# Editing an antibody Fv against a DUF6894 protein

The starting design was an antibody Fv, modelled against a DUF6894 domain-containing protein from Methylobacterium sp. R2-1. Every structure was computed, as was each verdict on whether an edit strengthened, weakened or maintained binding. Numbering runs sequentially along each chain.

Target: MPRFFFHLRTPDGFDQDDVGLDLAGVECAYLEAYAAVPAISADLLREKANPYRHTLEIMDASGNLLMELPFSEVLEERRQPSPPDQRRRWHEAQAEMERTACLIADVQAEQAALRATLAETKRLLAEARKATGRT

Starting design: VH: EVKLVESEGGLVQPGSSMKFSCTASGFSVRLQNMAWVRQVPGKGLEWVANIYKFFDTADYLDSLKSRFIISRDNAKNILYLQMSSLKSEDTATYYCARLSGITDLSYWGQGTTLTVSS VL: DIVMTQSQKFMSTSVGDRVSVTCKASQNINDRLAWYQQKPGQSPKALIYSATDRSSGVPDRFTGSGSGTDFTLTINNVQSEDLAYFCQQYYNSKWTFGGGTKLEIK

Co-folded model of the target and the binder:
Amino acid sequence: MPRFFFHLRTPDGFDQDDVGLDLAGVECAYLEAYAAVPAISADLLREKANPYRHTLEIMDASGNLLMELPFSEVLEERRQPSPPDQRRRWHEAQAEMERTACLIADVQAEQAALRATLAETKRLLAEARKATGRT
Amino acid sequence: EVKLVESEGGLVQPGSSMKFSCTASGFSVRLQNMAWVRQVPGKGLEWVANIYKFFDTADYLDSLKSRFIISRDNAKNILYLQMSSLKSEDTATYYCARLSGITDLSYWGQGTTLTVSS
Amino acid sequence: DIVMTQSQKFMSTSVGDRVSVTCKASQNINDRLAWYQQKPGQSPKALIYSATDRSSGVPDRFTGSGSGTDFTLTINNVQSEDLAYFCQQYYNSKWTFGGGTKLEIK
């Protein structure tokens, strides 16, 4: 899986992410970042920082900037100043469906790794049987 | 200003479970990459687990993946290490640490000692 | 895994000396190397990151050098409490440490 880096641009500087996360694609990275902004904003408020002055920057392993998520845009889009916005509801539903697709991809990758391990185990057992039963 | 304080260690029997907590002050544990590192007496350091900033995704030393769980309580600002099926080789001093933005371990707690002895 | 090797486990030295602690990576890690100091009864303390950059508050008697696979921590004017030094790679997500080098001060 490709690796994505989530840097935080702040009024006082740049909080670099050199660790990164392996995700199925840039759409998964966007959805994870978008979903995280409200919780990050709550923590920033506890630290007396203004979330509206922050931006998540999503980069690939080569250092290419793939997306920017200004907190002001994410938080304003989630605000409901009137009856529920049908477009926002559709966007949130789509985001959750894509997060589910990312989770399914992760599970499928783990299943593939398990199958490879079982195949290796079967091979090693066959070698052991051959070593003990040969004549 | 940045401070990390691990919970009290202990003596446990093999097969037991134990949970360490690390109380952080001066920063939010959600906003930083956090890790547990252990040191066997008289030996080197070994990375145990880390939890990614912003997310609840974690990574582990391969040999510990099935027995250890790193987590955090963002509201209480506490990092946890849940350890199960403990073995004598898990005897070590465990450090809570915060990574810098460059992924070196720039802030360390004082350490807490786990002894697993029959 | 990337193996970090500190070939000298112990080094004898005296207060005021200049010593060099070496660390070798099993593959190219660019400059993604940190050095830590550990004093008796204390937790490790970050000294150097990015192979050459001193962490905040670290005296300039500590100097990091090297890149790729061969790295050196140079300690000028060794102090009586300078006891153990570890290298660490953070080139990948499977961080590994050197076995450590302990100074014996005489």
């Amino acid at each position: 899986m490709p690796r994505f880096f989530f840097h935080l641009r702040t009024p006082d500087g740049f909080d670099q992410d050199d660790v990164g996360l392996d995700l199925a694609g840039v759409e998964c990275a966007y959805l994870e970042a978008y979903a995280a902004v409200p919780a990050i904003s709550a923590d920033l408020l506890r630290e007396k920082a203004n979330p509206y002055r922050h931006t998540l920057e999503i980069m690939d392993a080569s250092g290419n900037l793939l997306m920017e998520l200004p907190f002001s845009e994410v938080l304003e889009e989630r605000r409901q100043p009137s009856p529920p916005d049908q477009r926002r509801r559709w966007h949130e539903a789509q985001a959750e469906m894509e997060r589910t697709a990312c989770l399914i991809a992760d599970v499928q990758a783990e299943q593939a790794a398990l199958r490879a391990t079982l195949a290796e185990t079967k091979r090693l057992l066959a070698e052991a049987r051959k070593a003990t039963g040969r004549t | 200003e940045v401070k990390l304080v691990e919970s009290e260690g202990g003596l446990v029997q093999p097969g037991s479970s134990m949970k360490f907590s690390c109380t952080a002050s001066g920063f939010s544990v959600r906003l930083q990459n956090m890790a547990w590192v252990r040191q066997v007496p008289g030996k080197g350091l070994e990375w145990v687990a880390n939890i990614y900033k912003f997310f609840d995704t974690a990574d582990y030393l391969d040999s510990l993946k099935s027995r250890f769980i790193i987590s955090r309580d963002n509201a209480k600002n506490i990092l946890y290490l849940q350890m199960s099926s403990l073995k004598s080789e898990d005897t070590a001093t465990y450090y809570c640490a915060r990574l810098s933005g460059i992924t070196d371990l720039s802030y360390w707690g004082q350490g807490t000692t786990l002894t697993v002895s029959s | 895994d990337i193996v970090m090797t500190q070939s000298q486990k112990f080094m004898s030295t005296s207060v005021g000396d200049r010593v060099s602690v070496t660390c070798k990576a099993s593959q190219n890690i660019n400059d993604r190397l940190a050095w830590y100091q550990q004093k008796p009864g204390q937790s490790p303390k970050a000294l150097i990151y990015s192979a050459t950059d001193r962490s905040s508050g670290v005296p300039d008697r500590f100097t990091g050098s090297g890149s790729g696979t061969d790295f050196t921590l140079t300690i000028n004017n060794v102090q009586s409490e300078d006891l153990a030094y570890f290298c660490q790679q953070y080139y990948n997500s499977k961080w590994t440490f050197g076995g450590g080098t302990k100074l014996e001060i005489k």

VH supplied most of the interface. In CDR-H1, VH Ser28, Arg30 and Leu31 lay along the target helix bearing Ile40, Asp43 and Glu47. In CDR-H2, VH Phe54 and Phe55 met a largely nonpolar patch including target Phe6, Leu8, Leu21, Ala36, Ile40 and Leu56. VH Tyr52 and Lys53, with VL Arg32, faced the target stretch from Asp15 to Leu21.

Round 1. VH Lys53→Arg replaced a lysine that formed a salt bridge with target Asp15, hydrogen-bonded to the Gln16 backbone and rested against Asp17. The edit was expected to enhance affinity, and it entered the working design. Arginine kept the salt bridge and the Asp17 contact while bonding to the backbones of target Phe6 and Asp15. Its broad guanidinium group probably reached these acceptors more readily than lysine's amine.

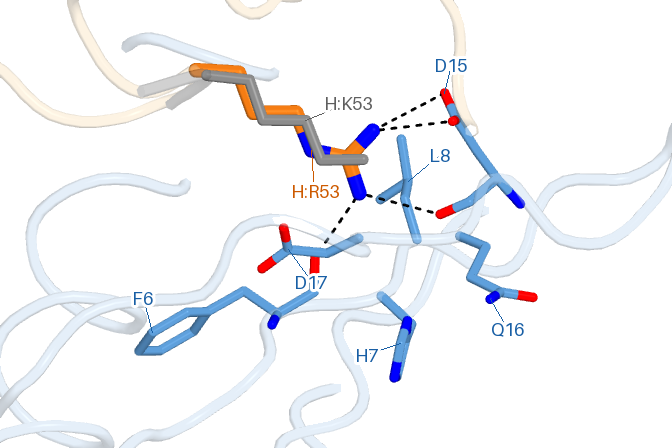
VH Lys53→Arg near target Phe6, Asp15, Gln16 and Asp17, with the old side chain gray, the new one orange and target residues blue. Dashes in these pictures mark polar contacts in a single prediction; the text follows the consensus of the predictions, so the two can differ.

Round 2. VL Tyr90→Phe removed the hydroxyl from a CDR-L3 residue with no lasting target contact. This was expected to enhance affinity and was carried forward. Phenylalanine made no lasting contact either, so the interface offered no explanation.

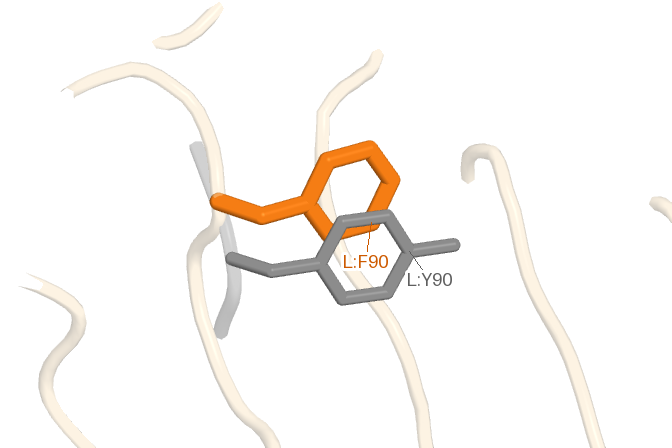
VL Tyr90→Phe, with no target residue near enough to draw.

Round 3. VH Tyr52→Phe altered a ring lying against target Val19, Gly20 and Leu21. Predicted affinity stayed about level, and tyrosine was retained. Phenylalanine still covered Val19 and Gly20, though not Leu21. The hydroxyl, which had no target hydrogen bond in this design, apparently contributed little.

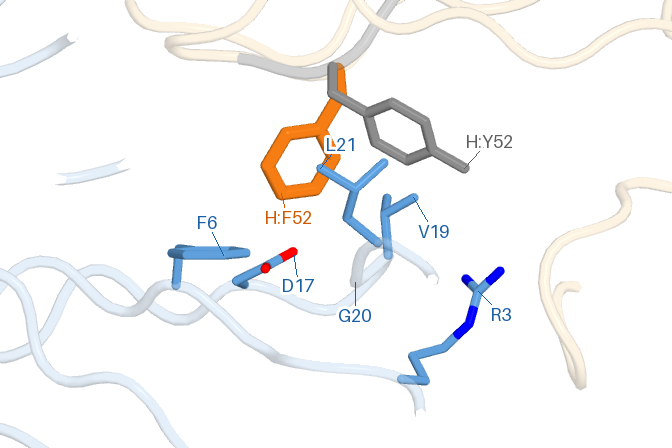
VH Tyr52→Phe beside target Phe6, Asp17, Val19, Gly20 and Leu21.

Round 4. VH Arg53→Val substituted a short, branched side chain for the arginine that bonded to target Phe6 and Asp15 and touched Asp17. It was expected to reduce affinity sharply and was dropped. Valine held no consistent contact, the Fv shifted, and VH Leu31 left target Ile40 and Asp43. Lacking charge and reach, valine presumably could not anchor CDR-H2.

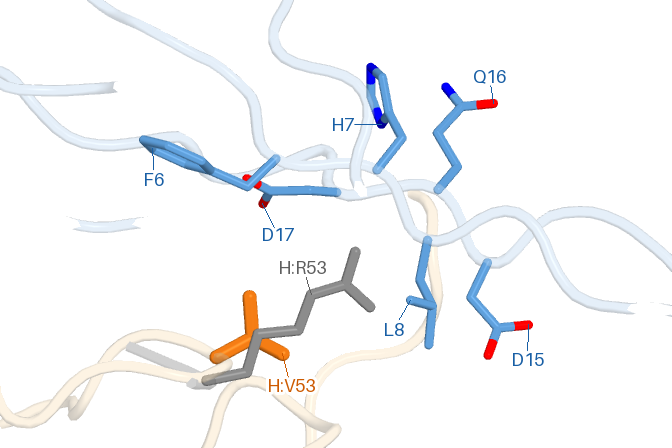
VH Arg53→Val near target Phe6, Asp15 and Asp17.

Round 5. VH Phe54→His put a smaller, polar ring where phenylalanine had nestled against target Leu8, Ile40 and Leu56. A large reduction in affinity was expected, so phenylalanine stayed. The variant could not be placed reliably on the target. Those aliphatic side chains likely offered histidine's nitrogens no partner to compensate for shedding water.

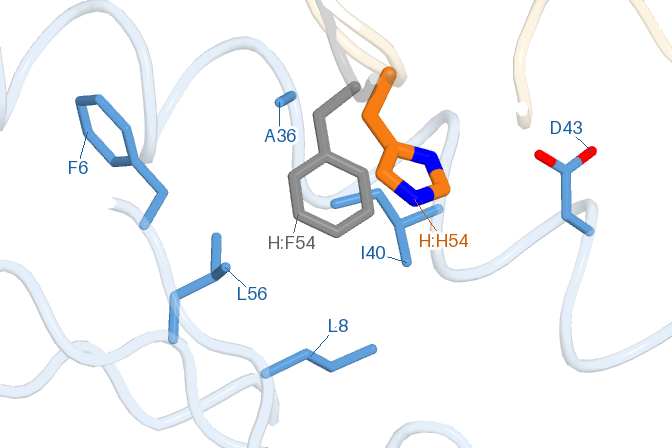
VH Phe54→His among target Phe6, Leu8, Ile40 and Leu56.

Round 6. VH Arg53→Ser exchanged the arginine paired with target Asp15 for a small, neutral, polar residue. The exchange was expected to reduce affinity greatly and was not kept. The Fv adopted a different orientation, with serine bonding to the backbone of target Ile40. A short hydroxyl seemed unable to replace arginine's network at the original site.

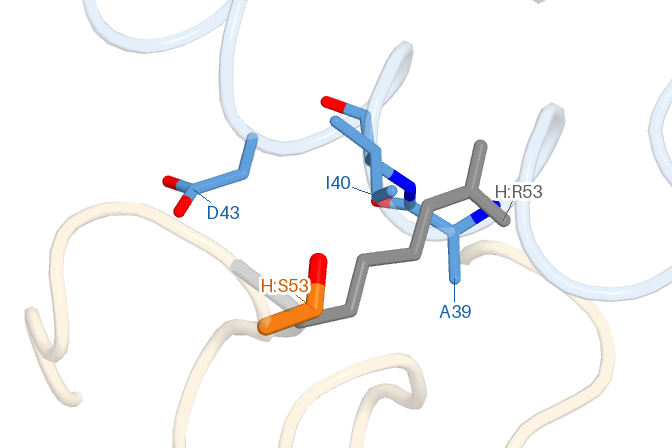
VH Arg53→Ser near target Ala39, Ile40 and Asp43, with the old binder superimposed on the new pose.

Round 7. VH Phe55→His changed the ring that contacted target Phe6, Leu21, Glu32, Ala33 and Ala36. Histidine was expected to reduce affinity substantially and was set aside. It still touched Phe6, Leu21 and Glu32, and added a hydrogen bond to Glu32, but lost both alanines. VH Phe54 gained target Phe6, while VH Leu31 lost Asp43. The new bond probably did not repay placing polar atoms on a mostly nonpolar surface.

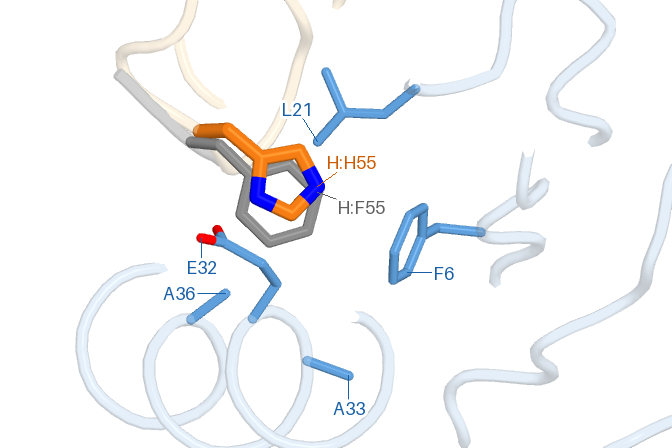
VH Phe55→His beside target Phe6, Leu21, Glu32, Ala33 and Ala36.

Round 8. VH Leu31→Phe enlarged a CDR-H1 residue resting on target Ile40 and Asp43. Affinity was expected to remain much the same, and leucine stayed. The ring additionally reached target Leu8 and Leu44, and VH Asn33, Ser100 and the Gly101 backbone gained hydrogen bonds to target Asp18. However, VH Ser28 lost its bonds to target Glu47, so gains and losses may have cancelled.

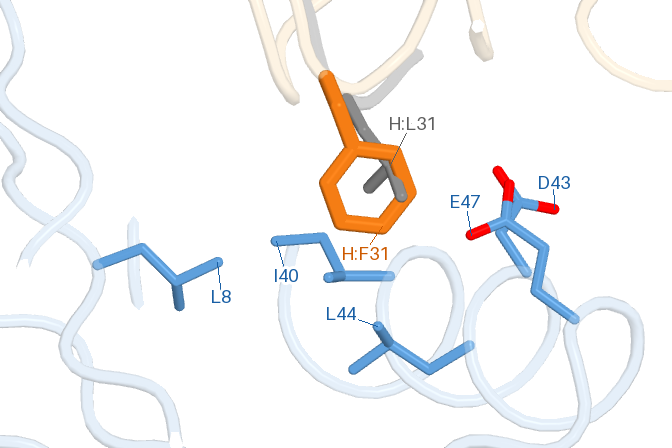
VH Leu31→Phe near target Leu8, Ile40, Asp43, Leu44 and Glu47.

Round 9. VH Phe55→Val shortened the side chain spanning target Phe6, Leu21 and the helix from Glu32 to Ala36. Valine was expected to reduce affinity and was not adopted. It only grazed Leu21, Glu32 and Ala36. Although VH Tyr52 gained contacts with target Phe6 and Asp17, VH Ser28 lost target Glu47 and VH Leu31 lost Asp43. Valine appeared suitably nonpolar but too small to fill the site.

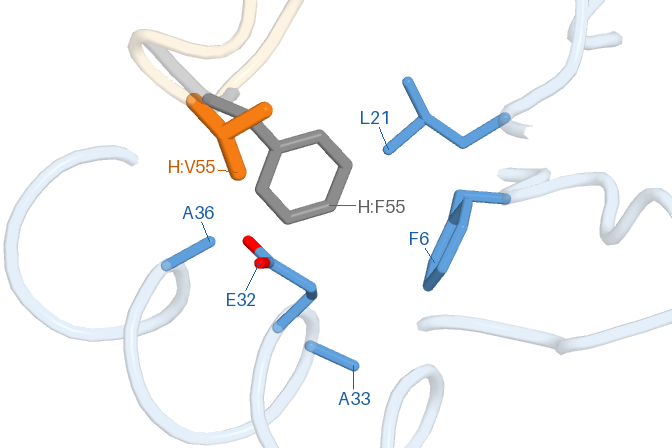
VH Phe55→Val facing target Phe6, Leu21, Glu32 and Ala36.

Round 10. VH Leu99→Tyr replaced a CDR-H3 leucine that only brushed target Val19. Tyrosine was expected to enhance affinity and joined the working design. It lay against target Asp18 and Val19 and hydrogen-bonded to Asp18. VH Tyr52 also gained contacts with target Phe6 and Asp17, including a hydrogen bond to Asp17, while VH Asn33 left Val19. A longer ring with a polar tip plausibly suited this pairing of acidic and nonpolar residues.

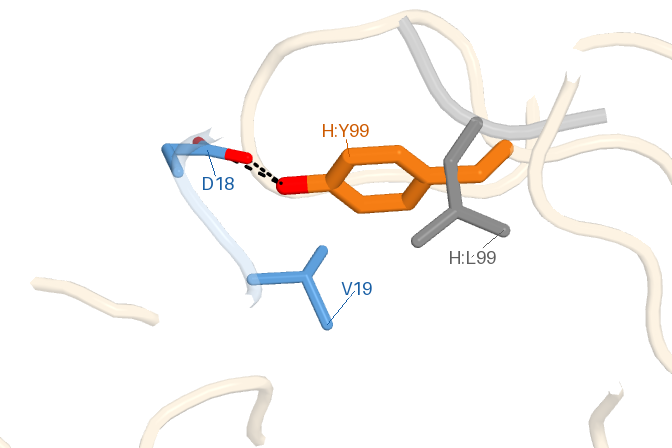
VH Leu99→Tyr beside target Asp18 and Val19.

Round 11. VH Tyr52→Phe was tried again, now that the tyrosine hydrogen-bonded to target Asp17 and also touched Phe6, Val19, Gly20 and Leu21. In this setting it was expected to reduce affinity, and tyrosine remained. Phenylalanine kept only Val19 and Leu21. The contrast with round 3 suggested that the hydroxyl mattered once it had a partner.

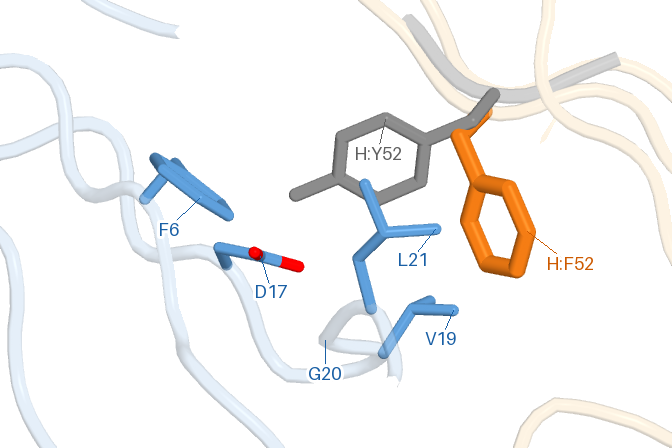
VH Tyr52→Phe near target Phe6, Asp17, Val19, Gly20 and Leu21.

Round 12. VH Arg53→Ser was repeated with VH Tyr99 present, removing the arginine's links to target Phe6, Asp15 and Asp17. It was again expected to reduce affinity severely and was discarded. No dependable binding arrangement emerged, suggesting that the added CDR-H3 contacts could not substitute for the arginine.

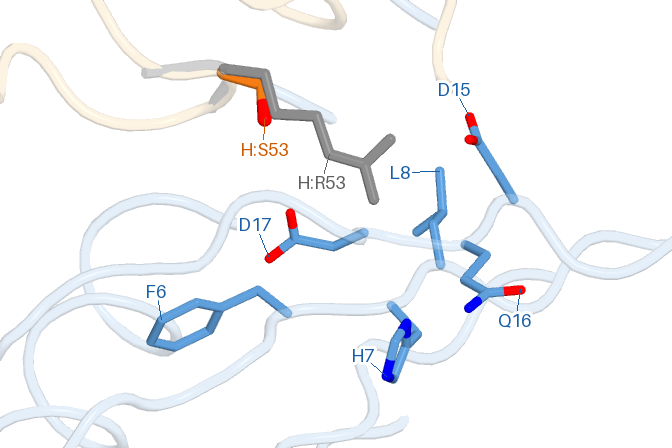
VH Arg53→Ser near target Phe6, Asp15 and Asp17, with the variant superimposed on the earlier design's pose.

Round 13. VL Arg32→Tyr replaced the CDR-L1 arginine that lay against target Asp18, forming a salt bridge and a hydrogen bond to its backbone. A steep reduction in affinity was expected, and arginine stayed. Tyrosine found no stable target contact. The neutral ring probably lacked the charge and flexibility needed to grip the aspartate from this position.

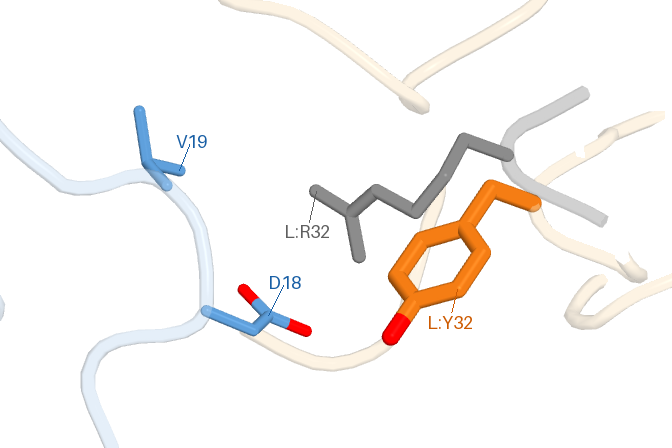
VL Arg32→Tyr near target Asp18 and Val19.

Round 14. VH Phe55→Tyr added a hydroxyl to the ring seated against target Phe6, Leu21, Glu32, Ala33 and Ala36. The addition was expected to reduce affinity greatly and was left out. Tyrosine touched the same residues, so the contacts alone did not explain the loss. An unpartnered hydroxyl may have been costly here, consistent with polar histidine also faring worse than valine.

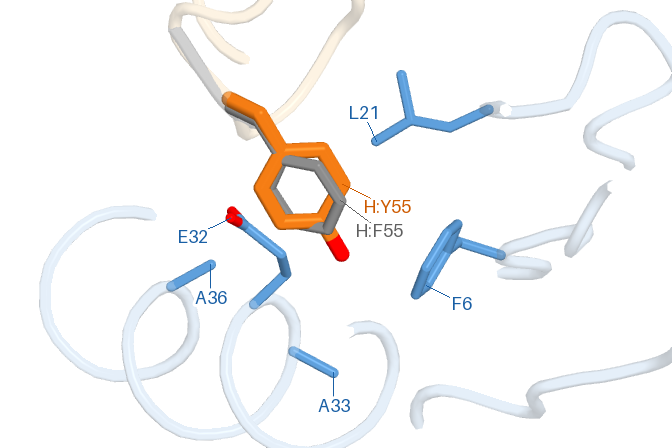
VH Phe55→Tyr against target Phe6, Leu21, Glu32, Ala33 and Ala36.

Round 15. VH Phe54→Gly deleted the side chain that met target Leu8, Ile40 and Leu56. Glycine was expected to reduce affinity markedly and was rejected. It made only glancing contact with target Ala36 and Ile40, and the Fv moved. VH Arg30 lost target Ile40, VH Leu31 lost Asp43, and VH Arg53 lost its bond to the Asp15 backbone. Together with round 5, this suggested that a bulky, nonpolar ring held the surrounding interface in register.

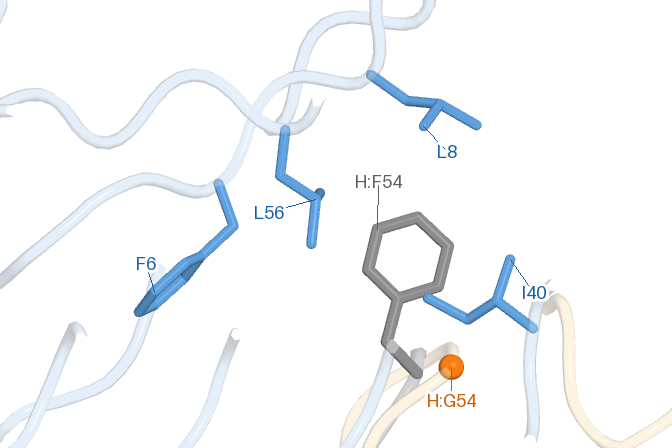
VH Phe54→Gly near target Phe6, Leu8, Ile40 and Leu56.

Round 16. VH Arg53→Phe offered aromatic bulk in place of the arginine bonded to target Phe6 and Asp15. It was expected to reduce affinity heavily, leaving the working design unchanged. The variant had no well-defined placement on the target. Considered alongside valine and serine, this implied that the position needed positive charge and long-reaching hydrogen-bond donors, which bulk could not replace.

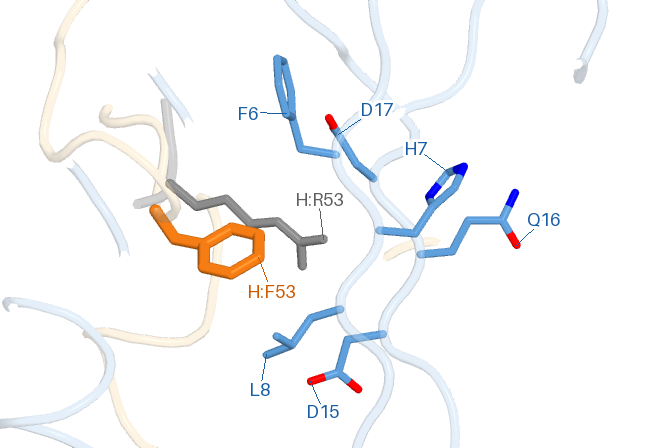
VH Arg53→Phe near target Phe6, Asp15 and Asp17.

The best design overall came from round 10 and combined VH Lys53→Arg, VL Tyr90→Phe and VH Leu99→Tyr. Its interface was modelled with confidence, and it was expected to have much higher affinity than the starting design.

Final design: VH: EVKLVESEGGLVQPGSSMKFSCTASGFSVRLQNMAWVRQVPGKGLEWVANIYRFFDTADYLDSLKSRFIISRDNAKNILYLQMSSLKSEDTATYYCARYSGITDLSYWGQGTTLTVSS VL: DIVMTQSQKFMSTSVGDRVSVTCKASQNINDRLAWYQQKPGQSPKALIYSATDRSSGVPDRFTGSGSGTDFTLTINNVQSEDLAYFCQQFYNSKWTFGGGTKLEIK

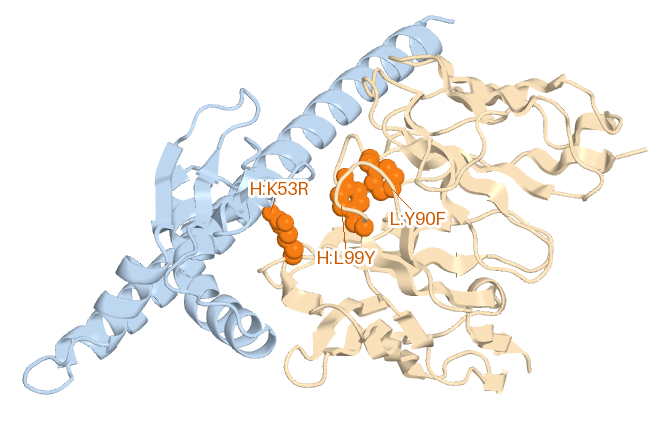
The whole final complex, with the target pale blue, the binder pale orange and side chains that differ from the start as orange spheres.

Against this target, the predictions favored a nonpolar core bordered by partners for acidic residues. Phenylalanine was preferred at VH 54, against target Leu8, Ile40 and Leu56, and at VH 55, against Phe6, Leu21 and the neighboring helix. Target Asp15 was best served by arginine at VH 53, and Asp18 by arginine at VL 32 with tyrosine at VH 99. Tyrosine was favored at VH 52 once it bonded to target Asp17. VH 31 accepted leucine or phenylalanine, and the preference for phenylalanine at VL 90 remained unexplained. The predictions argued against neutral replacements at VH 53 or VL 32, and against smaller or more polar side chains at VH 54 and 55.